# Side-chain replacements in a nanobody against FeoA

The target is the iron transporter FeoA: MPNNVCLLSDLTPGDSAIITSISEEAPDAVRRRLNDLGFAPGTPITMTRRAPMGDPSMFRLRDYNICLRKSEAQQLHVTTPTSP

The starting nanobody, numbered sequentially along its chain: QVQLQESGGGLVQPGGSLRLSCSASGSISSMYVMGWYRQALGKQRELVANIFSNGNTVYIDSVKGRFTISRDNAKNMVYLQMNSLKPEDTAVYFCNAIRFPTPRPSKIDEYWGQGTQVTVSS

Predicted structure:
Amino acid sequence: MPNNVCLLSDLTPGDSAIITSISEEAPDAVRRRLNDLGFAPGTPITMTRRAPMGDPSMFRLRDYNICLRKSEAQQLHVTTPTSP
Amino acid sequence: QVQLQESGGGLVQPGGSLRLSCSASGSISSMYVMGWYRQALGKQRELVANIFSNGNTVYIDSVKGRFTISRDNAKNMVYLQMNSLKPEDTAVYFCNAIRFPTPRPSKIDEYWGQGTQVTVSS
Repeated sequence: MPNNVCLLSDLTPGDSAIITSISEEAPDAVRRRLNDLGFAPGTPITMTRRAPMGDPSMFRLRDYNICLRKSEAQQLHVTTPTSP
Repeated sequence: QVQLQESGGGLVQPGGSLRLSCSASGSISSMYVMGWYRQALGKQRELVANIFSNGNTVYIDSVKGRFTISRDNAKNMVYLQMNSLKPEDTAVYFCNAIRFPTPRPSKIDEYWGQGTQVTVSS
């Protein structure tokens, strides 16, 4: 079965995924910021919690936590395991 | 516990080729993604290439067309074929593997090898 491909913004608390790319349509400033923050392809990431109003969401990257708004998270393509 | 061990590094002239191998002490069929990272002196470790369990690959732009990642689940091996090597490719190359213990894990199992030196120099 193929891997489940989605956006980082689609994750719910407790979900983990691997970053595959930044959207080709991402604004340059967003792309630059995401690269600077360490959202590189191959990076494992876990969605840990969402603010009460539904945005922003907190994510765990290997060594640290960071909050992203949905407008930023939706620019990141990720893959998750699929059931066999 | 899976252990990763790289081999195949060495000194090569610009334009040359090397094939790196990564041997795993256990089955790699359960690894969601395996990959190669590199770290040049004084720089941060960076992705070179990933290969996912479904066979999809991802490469950084500077190596596209020159490097090919592959995996052999039966032999528990991952390879990096490096062609048209440039001095800028000089680095320690690390094998990496990531396993999701369940479909929705609160944690991720990540494994690293100890690295193999690749030096591209006249």

All structures here, and all gains, losses and ties in binding, are computed rather than measured.

## p.Arg104Gln

With p.Arg104Gln, predicted binding holds about steady. Neither arginine nor glutamine keeps a lasting contact with FeoA from this CDR3 position, so the charge seems dispensable. The starting design stays.

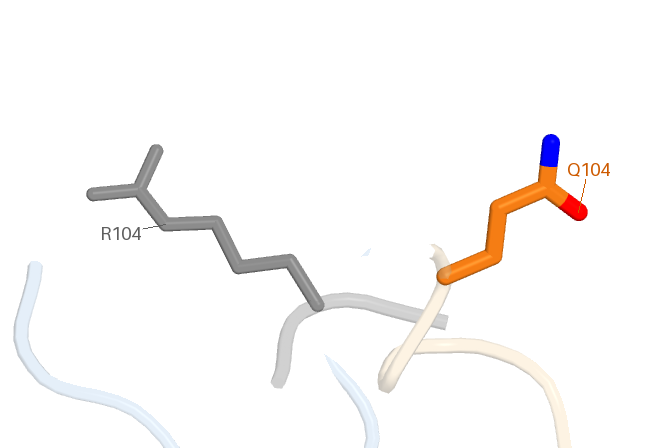
p.Arg104Gln, with the old binder laid onto the new pose and no target residue near enough to draw; close-ups show old side chains in gray, new ones in orange and target residues in blue. Throughout, dashed lines are the polar contacts of just the one model drawn; the discussion ignores those that don't recur across predictions.

## p.Phe52Thr

p.Phe52Thr greatly weakens predicted binding. In CDR2, Phe52 rests against FeoA's Ile18 and Thr20, whereas the variant cannot be placed reliably. Threonine is probably too short to cover that strand surface.

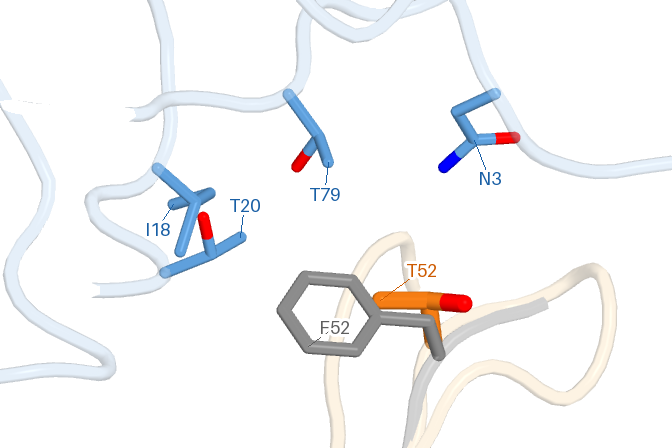
p.Phe52Thr beside target Asn3, Ile18, Thr20 and Thr79.

## p.Phe52Tyr

If the binder undergoes p.Phe52Tyr, the complex is expected to form more readily. The ring trades FeoA's Ile18 and Thr20 for Pro2, and binder Asn54 gains a hydrogen bond to target Asn3. Keeping a ring while adding a hydroxyl may suit this more polar neighborhood. This becomes the best design so far.

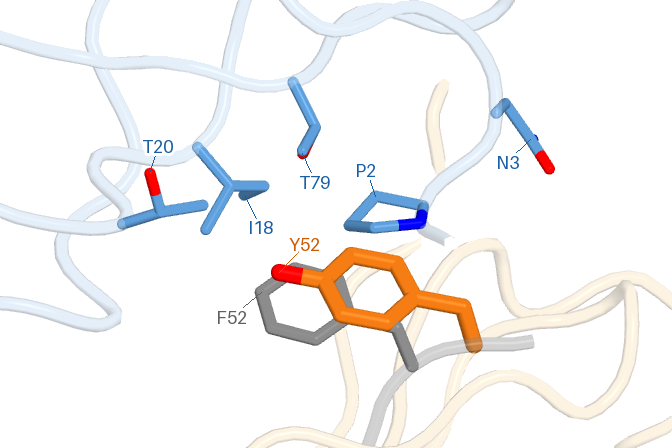
p.Phe52Tyr beside target Pro2, Asn3, Ile18, Thr20 and Thr79.

## p.Phe100Ile/p.Ile108Leu/p.Glu110Asp

For this variant, modelled binding deteriorates sharply, leaving no dependable pose. Beforehand, in CDR3, Phe100 covers FeoA's Ser16, Ala17, Ile18 and Pro81, Ile108 meets Ser16 and Pro44, and Glu110 forms a salt bridge with Arg62. Losing the ring, moving a branch or shortening the acid could each contribute.

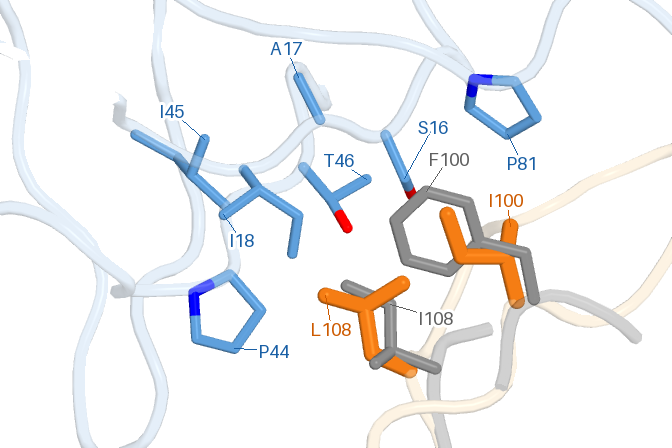
p.Phe100Ile and p.Ile108Leu laid onto the earlier pose, with target Ser16, Ile18, Pro44 and Pro81.

## p.Ile108Leu

On its own, p.Ile108Leu presumably makes the binder inferior to the best design so far. Leucine still meets FeoA's Ser16 and Pro44, but binder Asn54 loses its hydrogen bond to target Asn3. Isoleucine's branch near the backbone may seat CDR3 better, though the local contacts don't explain the difference.

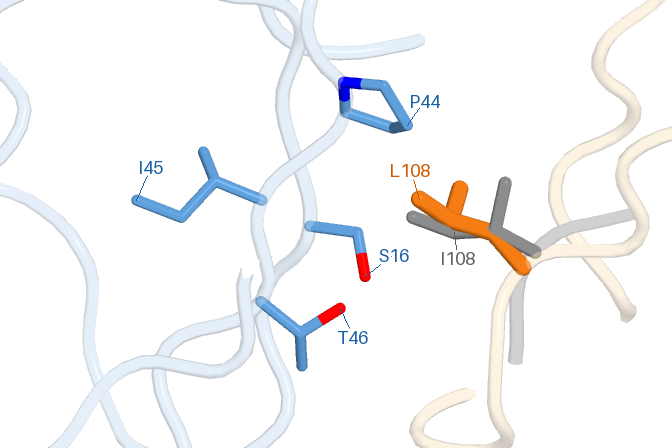
p.Ile108Leu beside target Ser16, Pro44, Ile45 and Thr46.

## p.Asn50Arg/p.Asn54Tyr/p.Phe100Glu

These replacements yield a binder predicted to grip FeoA far less firmly, with no trustworthy placement. In CDR2, Asn50 had only grazed target Ile18 and Gly42, while Asn54 hydrogen-bonded to Asn3 and the Met1 backbone. Both become bulky, and a charge replaces Phe100 on a largely nonpolar patch. Any of these could be costly.

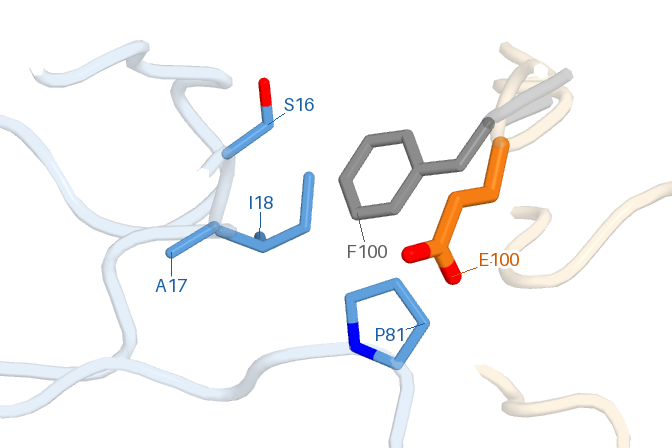
p.Phe100Glu laid onto the earlier pose, with target Ser16, Ala17, Ile18 and Pro81.

## p.Glu110Trp

With p.Glu110Trp, binding drops steeply in the model. Glu110 lies against FeoA's Pro44 and pairs with Arg62; with tryptophan, the docking becomes uncertain. A bulky, neutral ring cannot form that salt bridge and may also crowd the site.

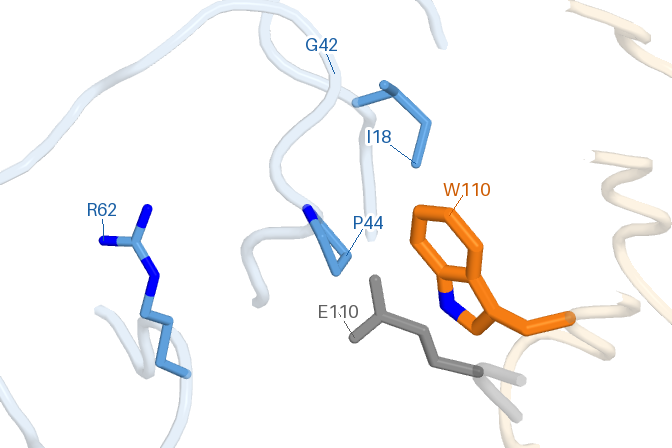
p.Glu110Trp beside target Ile18, Gly42, Pro44 and Arg62.

## p.Phe100Tyr/p.Ile108Leu/p.Asp109Glu

This combination severely weakens predicted binding, and no convincing complex emerges. Binder Asp109 had no lasting target contact, and Leu108 alone carries a smaller penalty. That casts suspicion on the hydroxyl added at 100, near FeoA's Ala17 and Ile18, although this variant doesn't isolate it.

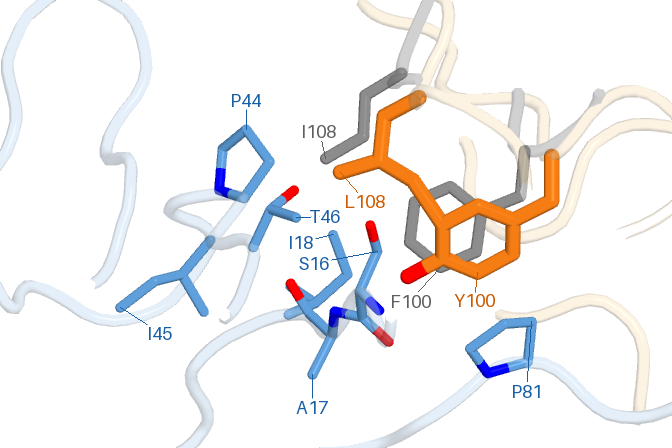
p.Phe100Tyr and p.Ile108Leu beside target Ser16, Ala17, Ile18, Pro44 and Pro81.

## p.Thr102Val

After p.Thr102Val, the complex is expected to form about as readily. This CDR3 position loses its contact with FeoA's terminal Pro84, while binder Tyr32 gains a hydrogen bond to target Asn3. Either the changes offset each other or neither matters much. The p.Phe52Tyr design remains the best so far.

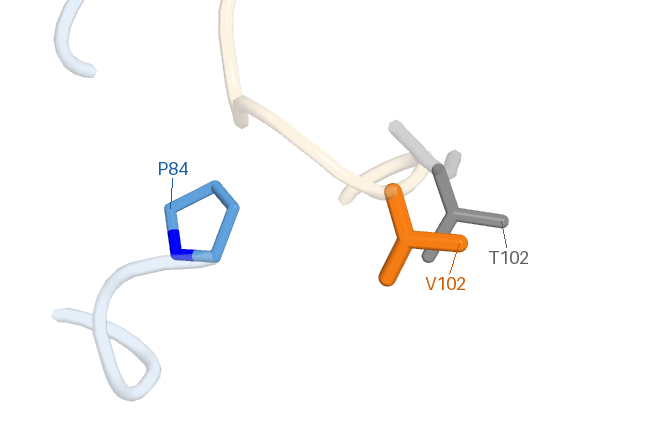
p.Thr102Val beside target Pro84.

## p.Phe100Pro

For p.Phe100Pro, binding probably deteriorates drastically. The ring's contacts with FeoA's Ser16, Ala17, Ile18 and Pro81 give way to an unresolved pose. Proline covers much less surface and constrains the backbone, so both packing and CDR3 shape may suffer.

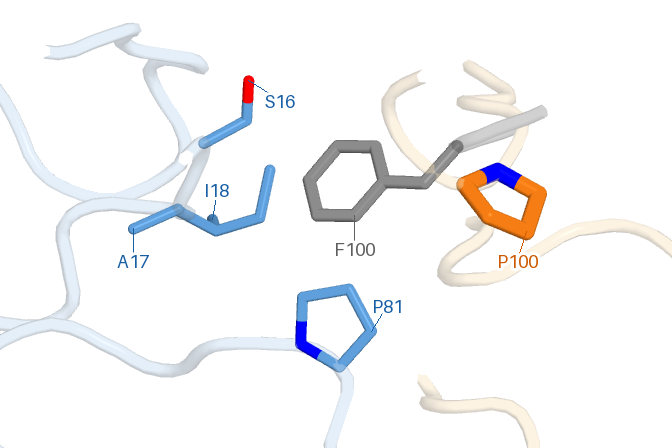
p.Phe100Pro laid onto the earlier pose, with target Ser16, Ala17, Ile18 and Pro81.

## p.Tyr52Leu/p.Asn54Ile/p.Ile108Asn

These replacements presumably leave the binder far inferior to the best design so far, and its position on FeoA is unclear. They remove the ring beside target Pro2, the side chain that hydrogen-bonds to Met1 and Asn3, and a nonpolar partner for Pro44. Their individual costs can't be separated.

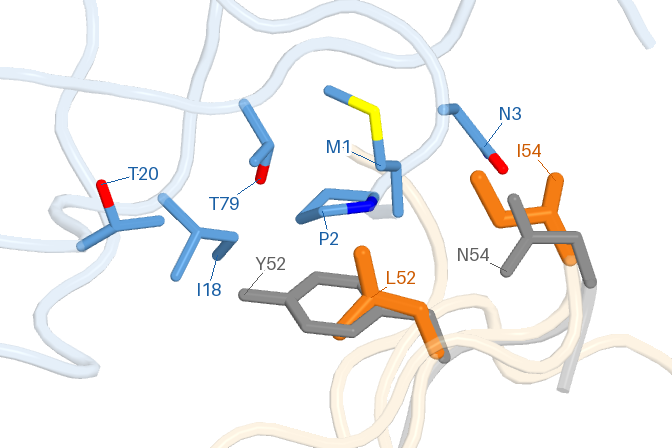
p.Tyr52Leu and p.Asn54Ile laid onto the earlier pose, with target Met1, Pro2, Asn3 and Ile18.

## p.Tyr32Asp

p.Tyr32Asp yields a binder predicted to hold FeoA less firmly. In CDR1, Tyr32 lies against target Ile18, Thr80 and Pro81, and hydrogen-bonds to Thr79 and the Thr80 backbone. Aspartate merely brushes Pro81, apparently lacking the reach and nonpolar surface needed. A new contact between binder Ile108 and target Ile45 doesn't compensate.

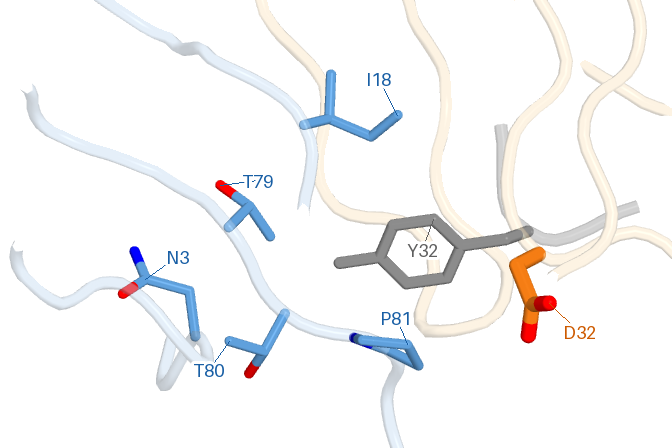
p.Tyr32Asp beside target Asn3, Ile18, Thr79, Thr80 and Pro81.

## p.Tyr32Thr/p.Ser106Tyr/p.Ile108Phe

With this trio, modelled binding plummets and no credible pose remains. Threonine probably can't span Tyr32's contacts around target Ile18 and Thr79. Meanwhile, CDR3 must fit rings where Ser106 skimmed FeoA's Gly14 and Ile108 met Ser16 and Pro44, so crowding may contribute too.

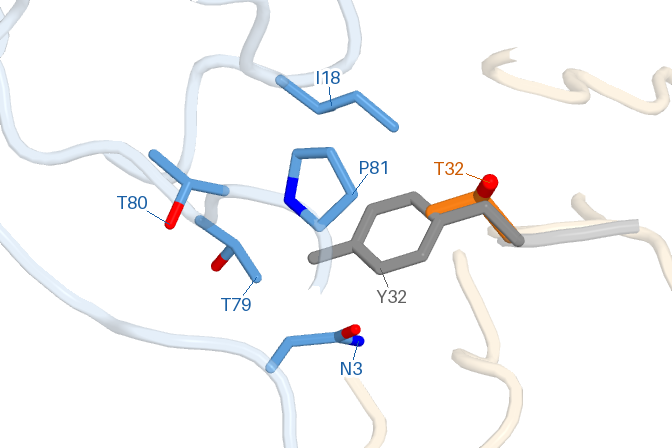
p.Tyr32Thr beside target Asn3, Ile18, Thr79, Thr80 and Pro81.

## p.Pro101Ile/p.Thr102Asn/p.Asp109Glu

This set of CDR3 replacements improves predicted binding. Position 101, previously without a steady partner, now brushes FeoA's Met1. Position 102 swaps Pro84 for light contact with Met1 and Pro81, and 109 stays unengaged.

The pose also shifts. Binder Tyr37 settles against target Arg62, Asn50 hydrogen-bonds to the Pro41 backbone, and Phe100 reaches Thr79, while Tyr32 lets go of Thr80 and Pro81. The benefit may come from this reseating, though no single replacement can take credit. All three carry forward in the new best design so far.

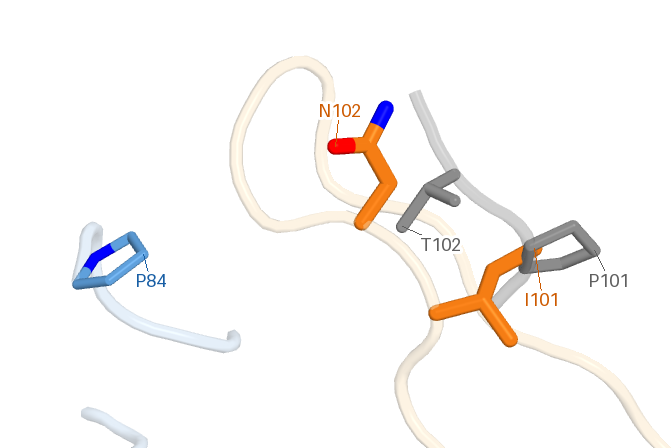
p.Pro101Ile and p.Thr102Asn beside target Pro84.

## p.Pro103Asn

If the binder undergoes p.Pro103Asn, the complex is expected to form less readily. Pro103 in CDR3 sits against FeoA's Met1 and Pro81, whereas asparagine finds no steady partner. The pose shifts again: the binder's Tyr37, Asn50 and Phe100 lose their recent gains, and Tyr32 returns to target Thr80 and Pro81. A nonpolar contact at 103 may help hold the newer arrangement.

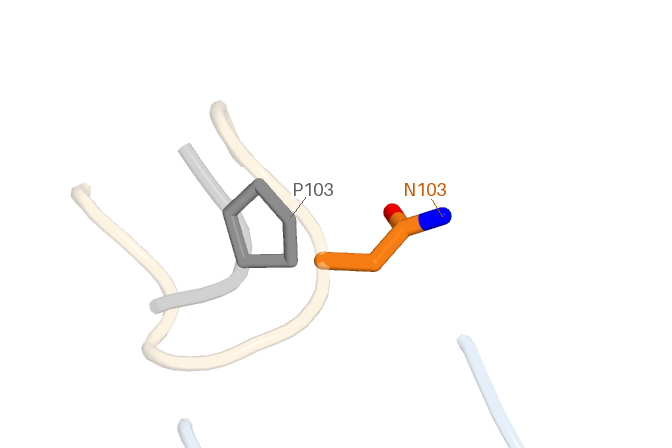
p.Pro103Asn, with the old binder laid onto the new pose and no target residue near enough to draw.

## p.Pro103Val

For p.Pro103Val, binding probably improves. Valine keeps the contacts with FeoA's Met1 and Pro81 and adds Thr82. Together with the asparagine result, this suggests that compact nonpolar surface matters here more than proline's rigidity. Val103 joins the best design so far.

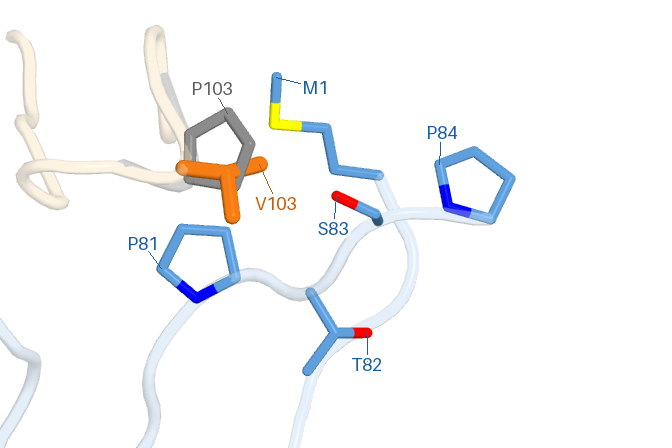
p.Pro103Val beside target Met1, Pro81, Thr82, Ser83 and Pro84.

## p.Tyr32Gln/p.Pro105Asn/p.Lys107Asp

These replacements presumably make the binder much poorer than the best design so far, with no reliable docking. Tyr32 had covered FeoA's Ile18 and hydrogen-bonded to Thr79. In CDR3, Pro105 only skimmed target Gly14 and Asp15, and Lys107 Gly14 and Ser16. Losing the ring is a plausible cause, as are a looser loop and a new negative charge near Asp15.

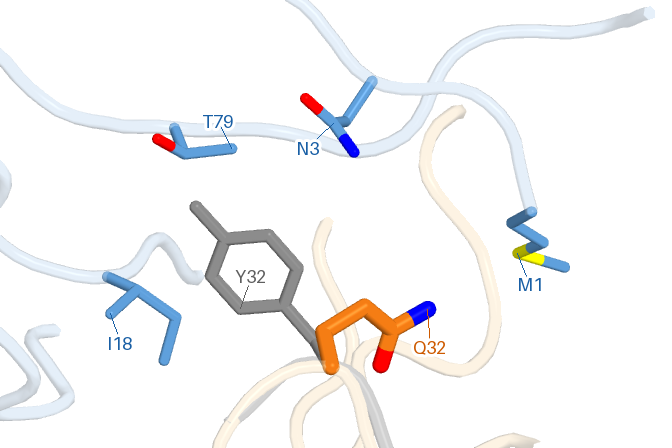
p.Tyr32Gln laid onto the earlier pose, with target Met1, Asn3, Ile18 and Thr79.

## The resulting design

The best design overall carries p.Phe52Tyr/p.Pro101Ile/p.Thr102Asn/p.Pro103Val/p.Asp109Glu. It is predicted to bind far better than the start, with a confidently modelled interface.

Its sequence: QVQLQESGGGLVQPGGSLRLSCSASGSISSMYVMGWYRQALGKQRELVANIYSNGNTVYIDSVKGRFTISRDNAKNMVYLQMNSLKPEDTAVYFCNAIRFINVRPSKIEEYWGQGTQVTVSS

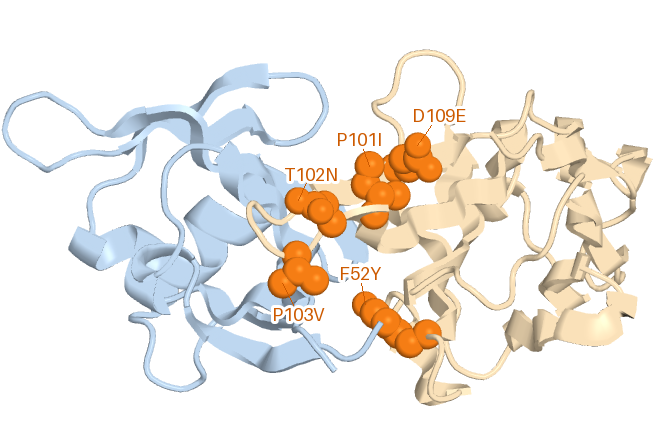
The final complex, with FeoA pale blue, the binder pale orange and side chains that differ from the start as orange spheres.

## What FeoA wants from a binder

The predictions favor nonpolar coverage of FeoA's Ile18, Pro44 and Pro81. Binder Tyr32 and Phe100 supply rings against Ile18 and Thr79, with Tyr32 also hydrogen-bonding to Thr79. Ile98 and Ile108 bridge target Ile18 and Pro44, and at 108 even leucine fares worse. A compact hydrophobe at binder position 103, preferably valine, suits the target's Met1, Pro81 and Thr82.

Polar contacts surround this core. The models favor binder Glu110 paired with target Arg62, flanked by framework Tyr37 and Trp112. Position 52 prefers an aromatic, with tyrosine the best tried. In the final model, binder Tyr52, Asn50 and Ser106 hydrogen-bond to the target backbone at Gly42, Pro41 and Ser16, respectively, while Val58 rests on Pro41.

The predictions argue against giving up the rings at binder positions 32, 52 and 100, putting a bulky neutral residue at 110, or making 103 polar. Positions 102 and 104 look more forgiving.